Nanobody design against Arabidopsis OGG1

The target is the N-glycosylase/DNA lyase OGG1 from Arabidopsis thaliana: MKRPRPTSQPSISSTVKPPLSPPVTPILKQKLHRTGTPKWFPLKLTHTELTLPLTFPTGQTFRWKKTGAIQYSGTIGPHLVSLRQRPGDDAVSYCVHCSTSPKSAELALLDFLNAEISLAELWSDFSKKDPRFGELARHLRGARVLRQDPLECLIQFLCSSNNNIARITKMVDFVSSLGLHLGDIDGFEFHQFPSLDRLSRVSEEEFRKAGFGYRAKYITGTVNALQAKPGGGNEWLLSLRKVELQEAVAALCTLPGVGPKVAACIALFSLDQHSAIPVDTHVWQIATNYLLPDLAGAKLTPKLHGRVAEAFVSKYGEYAGWAQTLLFIAELPAQKTLLQSFSQPINKLDESAEVNETSCDTLKP

Our starting nanobody, numbered sequentially along its chain, is: QVQLVESGGGLVQPGGSLRLSCAASGFTFSSYEMTWVRQAPGKGPEWIATIGTAGDTMRDDSTKGRFTISRDNAKNTLYLQMTSLKPEDTALYYCAKEGYSDSSDYEPWDYRGPGTQVTVSS

In silico complex, binder last:
């Protein structure tokens, strides 16, 4: 069993002196505005740029909930928002239930969706490089890679080790409950993700009692390591957006519980590392079938993780992580059902999906 | 070699109860988290509950209050107590050994038993 090696922190060097007098800026309190009857506004993203069922319930985030037949809801910092996609509408719509301001919520939402990146342009490029991608892309339009807060993404993926999506989601719900409650939608509670300081007040024992198992020590250990970073753990994580992928992965792997796959997930989904490839056994199968056929039947090893990642980057270029995400989604059994939803009235599919997810006594005694 | 063998399934009327068992061998049972999963025909696997090495549990909300996971480390046995059964609980139920603590490279439920059928109908 290998332990992460300790890494030295960047040396603390200040070429900028603090002010000679204390800052006069008051500590800003987060003021939240709640909307009882929220209005819906169009996003400037068509269905080919964003398809909610191909983006949210796919394992890149565990903090968004299906809150209606055609609706998903979640939080982005202090903002609680919903997205919906009506049949026949070209654009996705959003509404803001809670925010520091409507303008800030809209900007945060567009940033979270990576809205400046054209999926159409990426998929055109990928399809030229791989005709198989082109065939899949015709049926699976709008599968976006999100741009999550790095701390939020890190903690979510610490929960993901040797774990299933339903259990990960419950762990992430517990962690979310440590933050500020922003509202309830469709029976789900929504919270601003807790601060690093708030996370530091939860003991390993408390996480274990909540059902996290061995992941409890990784979460508490990572929180402690982040609090020790010069300039703060959030700023340290954000700084990894500005370094090369290999440096970002190496830095992340110094954190307890972060191996190569988890590091690649954090890099891809929160650090603008668009060429990161989270390699698991499913991605290994895709790679050996189509990119590295000479390795078919071989066992996935840490050395081969790099070979797989290199193969994807060689094939698809600097946005290879976006291409891999679509190929991964295309191999999920549920995608055949979702493809039918885009060729059928949305009400039929949504009723079926809700029956499959909500038949439980404990929801309604 | 890891072996998991489920038992206790069968035909039961709505509102009835069943207790599933999973006999484990080929690994140090007390050192691993253990999970119950179910799969209805034509559906993907559905996580029910997981029990940790200290007996701590986590359960899916859809079965909360009706299904209870437990383990007996002395007997190397995992249990699922099911009550207030409904027709929608009809599925193949199998137990799984979860992966060890220091890797993110495993698919969930790589080590699982063949399952035991539970059928709830009048």

Every structure and effect here comes from a computed prediction of the interface, not from measurement.

1. We begin with Y106W/W109F in the nanobody's CDR3, which is predicted to diminish binding. Y106 only grazes target N162, whereas W106 lies against target K261, D280 and H305. But the pose shifts, position 109 leaves target N164, and binder E107 loses its hydrogen bond to target T281. Either change could be responsible, and the starting design remains the current lead.

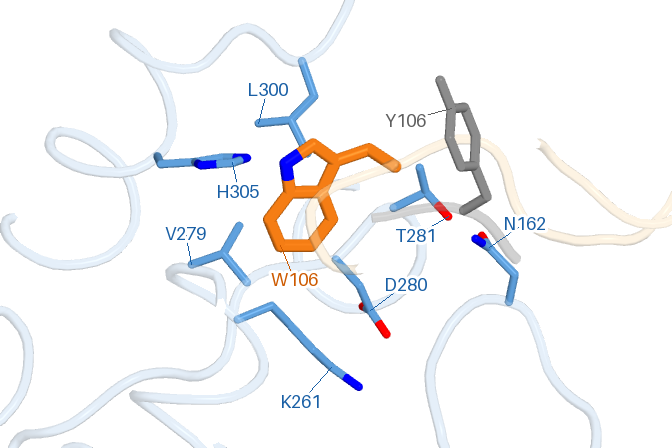
Y106W near target N162, K261, D280 and H305, with the old side chain gray, the new one orange and target residues blue. Throughout, dashed lines are the polar contacts of just the one model drawn; the text follows the consensus of the predictions, so the two can differ.

2. With R59Y/Y106F, predicted affinity holds about steady. In CDR2, position 59 merely brushes target K170 either way. F106 reaches target K261, D280, K364 and P365 in a shifted pose, but binder E107 again loses its hydrogen bond. Gains and losses may cancel, and we keep neither change.

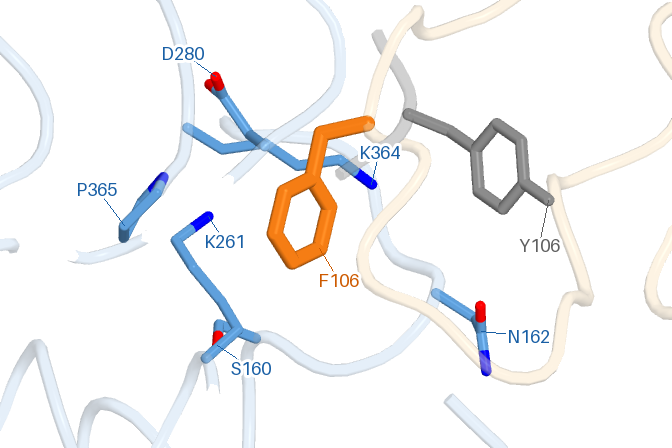
Y106F near target K261, D280, K364 and P365, with the old binder laid onto the new pose.

3. Next comes K64E/Y100Q/D102E/S103F/S104G, and predicted affinity rises sharply. The nanobody adopts a different pose. Where S103 in CDR3 hardly reached target N162, F103 rests against target L300, T301, P302 and H305. Position 100 loses its backbone hydrogen bond to target N162, E102 and G104 touch only lightly, and framework E64 has no lasting contact. Burying the new ring is a plausible explanation, though no change is isolated. This mutant becomes the current lead.

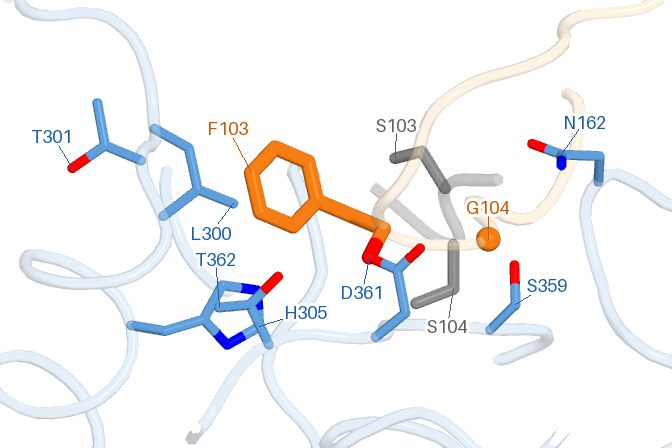
S103F/S104G near target N162, L300, T301 and H305, with the old binder laid onto the new pose.

4. W109F alone is predicted to diminish binding. Both rings sit against target N164, but the pose shifts, and binder Y106 actually gains contacts with target G59, I165 and D280. The contacts do not explain the drop. The current lead keeps its tryptophan.

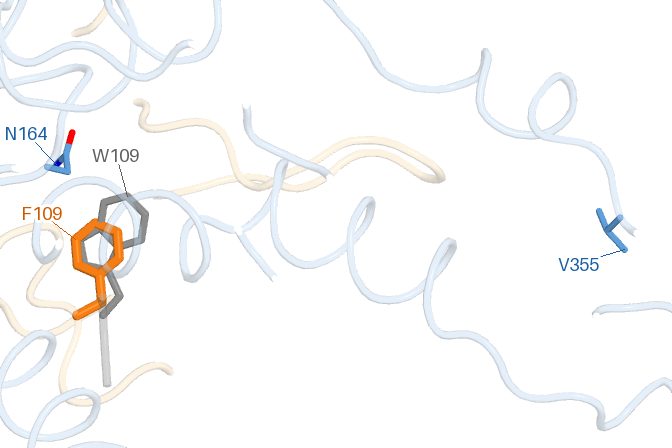
W109F with target N164 and V355.

5. For Y106W alone, predicted affinity is essentially unchanged. The loosely placed tyrosine gives way to a larger ring that meets target G59, I165, I168 and F328. As the pose adjusts, binder D105 and E107 lose backbone hydrogen bonds with target N163, perhaps offsetting that hydrophobic packing. The current lead stands.

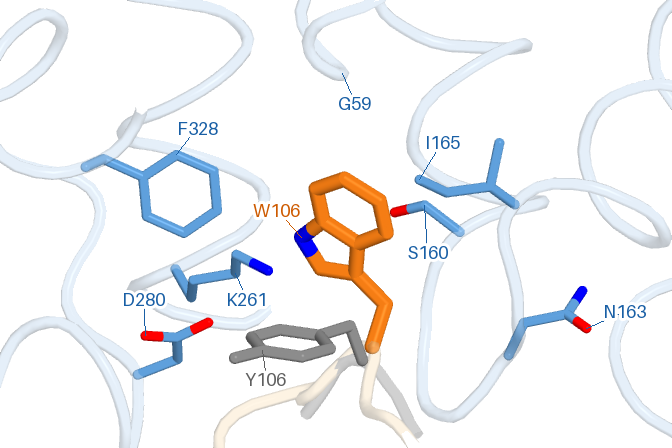
Y106W among target G59, N163, I165 and F328.

6. With E64K/G104D/W109F, predicted affinity falls. Position 64 stays off the target and position 109 stays on target N164, yet the pose is different. G104 skimmed target S160, S161 and N162, while D104 skims only N162. Aspartate may cost the loop flexibility or add unwelcome charge, but W109F alone already sets this lead back. We discard the mutant.

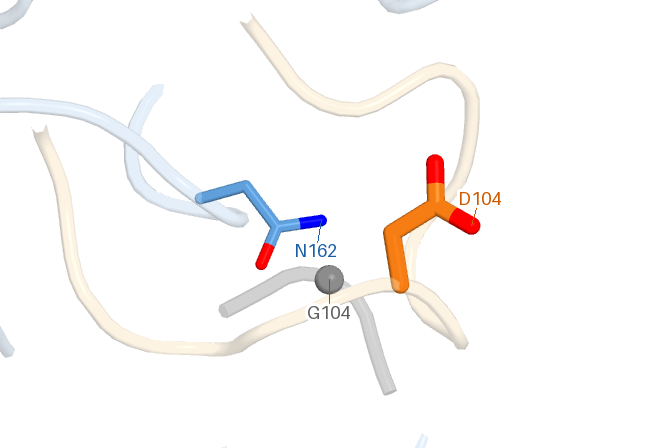
G104D beside target N162, with the old binder laid onto the new pose.

7. Y106F/W109F leaves predicted affinity about level. In a shifted pose, F106 settles against target G59, F62, I165, I168 and F328, and its backbone hydrogen-bonds to target D280 and H282. F109 trades target N164 for a backbone hydrogen bond to target K364. Comparison with mutant 4 suggests that Y106F compensates for W109F, but the current lead stays.

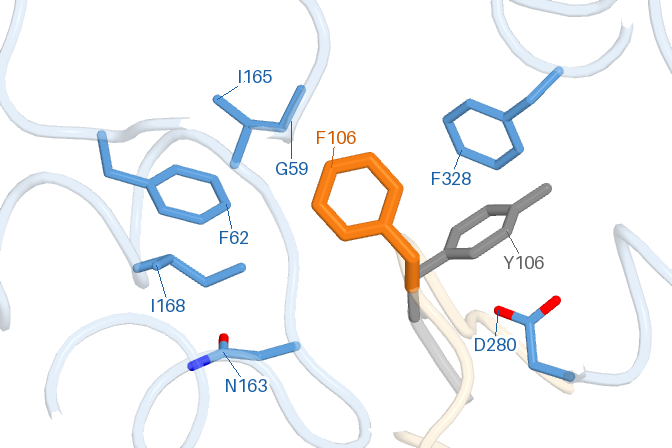
Y106F among target G59, F62, I165, I168 and F328.

8. T63V/E64K/E98Q is predicted to boost binding. Framework positions 63 and 64 make no lasting target contact before or after. In CDR3, E98 scarcely reached target N162, whereas Q98 hydrogen-bonds to its backbone. An amide can donate a hydrogen bond where a carboxylate cannot, which may help, although the pose also shifts and binder D56 meets target G211. All three changes enter the current lead.

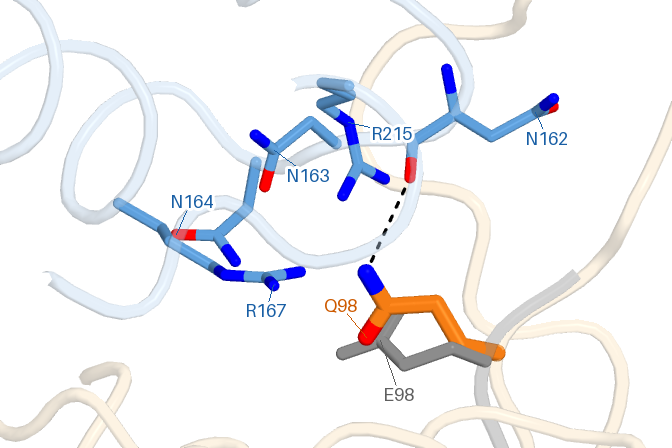
E98Q near target N162, N163, N164, R167 and R215.

9. Predicted affinity stays much the same with W109F/Y111V. Position 109 still lies on target N164 and L363, while its backbone hydrogen bond moves from target T362 to K364. V111 brushes target L363 and P365, where tyrosine had no stable contact, and binder Y106 loses its hydrogen bond to target G59. This looks like an even exchange, and it is not carried forward.

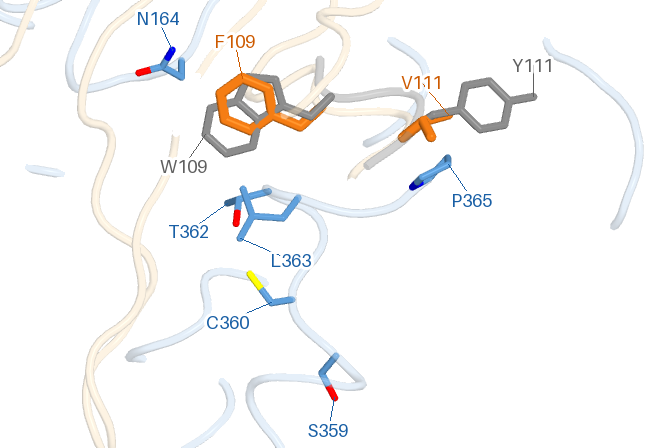
W109F/Y111V near target N164, T362, L363 and P365.

10. R59Y/V63T/K64E makes no appreciable difference to predicted binding. Y59 gains a backbone hydrogen bond to target K170, and E64 forms a salt bridge with the same lysine, while position 63 remains out of contact. Such polar contacts may only repay the cost of displacing water. We stay with the current lead.

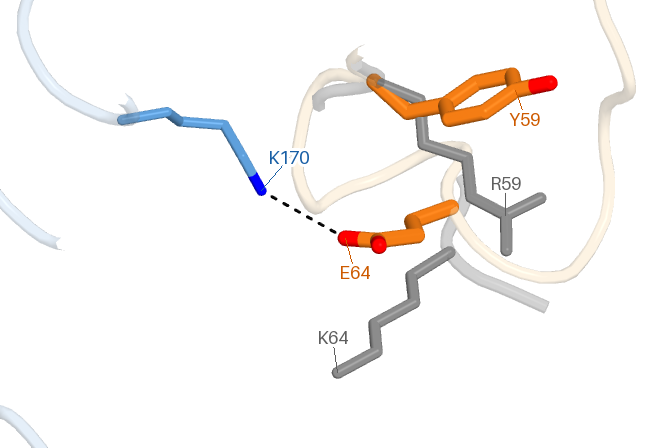
R59Y/K64E beside target K170.

11. Now take Y106F alone: predicted affinity hardly moves. In this lead, the tyrosine rests on target F62, I168 and F328 and hydrogen-bonds to the backbone of target G59. Phenylalanine, lacking the hydroxyl, loses that bond but adds packing with target G59 and I165. Either ring seems to suit this patch, and tyrosine stays.

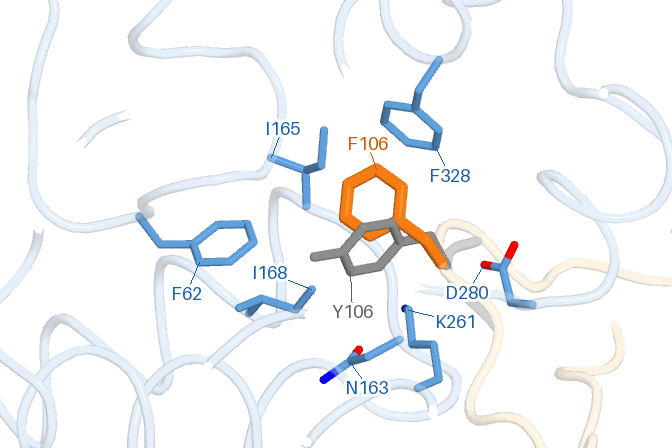
Y106F among target F62, I165, I168 and F328.

12. With G52T/K97R/W109F, predicted affinity rises. In CDR2, threonine reaches target G213 where glycine had no side chain to offer, although binder D56 loses contacts with target G211 and G213. Position 97 stays clear of the target. F109 keeps target N164 and L363 but loses the backbone hydrogen bond to target T362, and binder P108 gains contact with target N164. T52 may fill a small gap, but the credit belongs to the set, which joins the current lead.

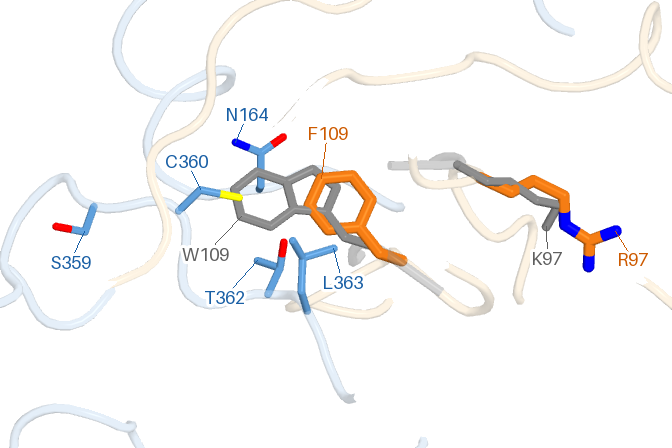
K97R/W109F with target N164, T362 and L363.

13. Q100E/F103V/P108I is predicted to diminish binding. Positions 100 and 108 keep their contacts. F103, however, lay against target D280, L300, T301, P302 and H305, and the shorter valine only skims that surface. Binder D105 and Y106 also lose backbone hydrogen bonds to target N162 and D280, respectively. Losing the ring is a likely cause, though removing proline may loosen the loop too. We keep the current lead.

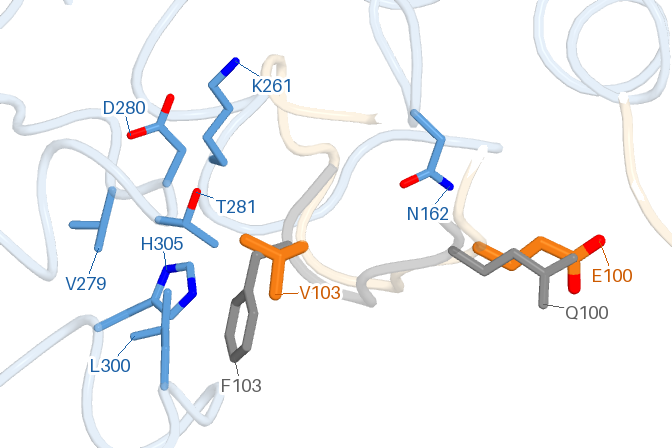
Q100E/F103V near target N162, D280, L300 and H305.

14. For T50E/T52Y in CDR2, predicted affinity falls steeply. The threonines rested on target R167 and G213. Now E50 forms a salt bridge with target R167, while Y52 hydrogen-bonds to it and covers target G211, F212 and G213. But the pose shifts, binder E33 loses its salt bridges to target R167 and R215, and binder F103 leaves target D280. The new contacts seem to displace more valuable ones, and the mutant is dropped.

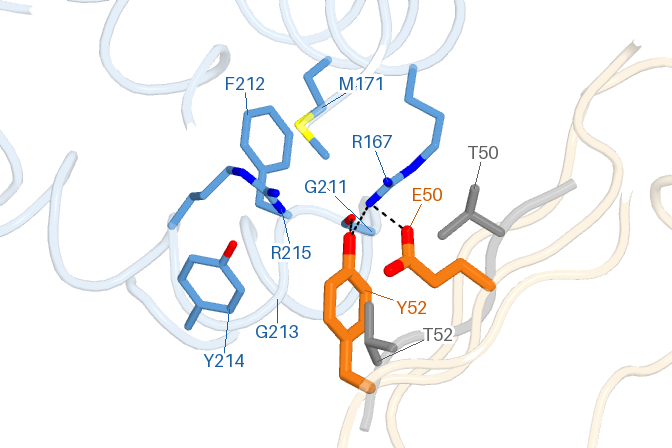
T50E/T52Y near target R167, G211, G213 and R215.

The best design overall is mutant 12, with predicted binding far better than at the start. It carries G52T/T63V/K97R/E98Q/Y100Q/D102E/S103F/S104G/W109F, and its sequence is: QVQLVESGGGLVQPGGSLRLSCAASGFTFSSYEMTWVRQAPGKGPEWIATITTAGDTMRDDSVKGRFTISRDNAKNTLYLQMTSLKPEDTALYYCARQGQSEFGDYEPFDYRGPGTQVTVSS

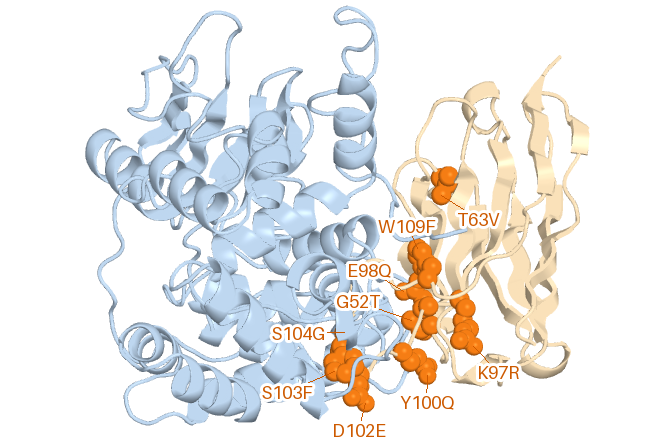
The whole final complex, with the target pale blue, the binder pale orange and side chains that differ from the start as orange spheres.

So what does OGG1 want from a binder? The predictions favor acidic side chains at binder 33, facing target R167 and R215, and at binder 61, facing target K170. Binder W47, T50 and M58 supply packing nearby, and a compact residue at 52 fits against target G213.

In CDR3, they favor an aromatic ring at 103 for the surface around target L300 and H305, and tyrosine or phenylalanine at 106 for target F62 and F328. The loop's backbone, including G104 and D105, hydrogen-bonds to target N162, K261, D280 and H282. Binder P108 and an aromatic residue at 109 cover target N164, with the choice of ring depending on the rest of the design.

Judging from combined changes, the predictions argue against shrinking position 103, crowding positions 50 and 52 with charge and bulk, and gaining new contacts at the expense of the salt bridges made by binder E33.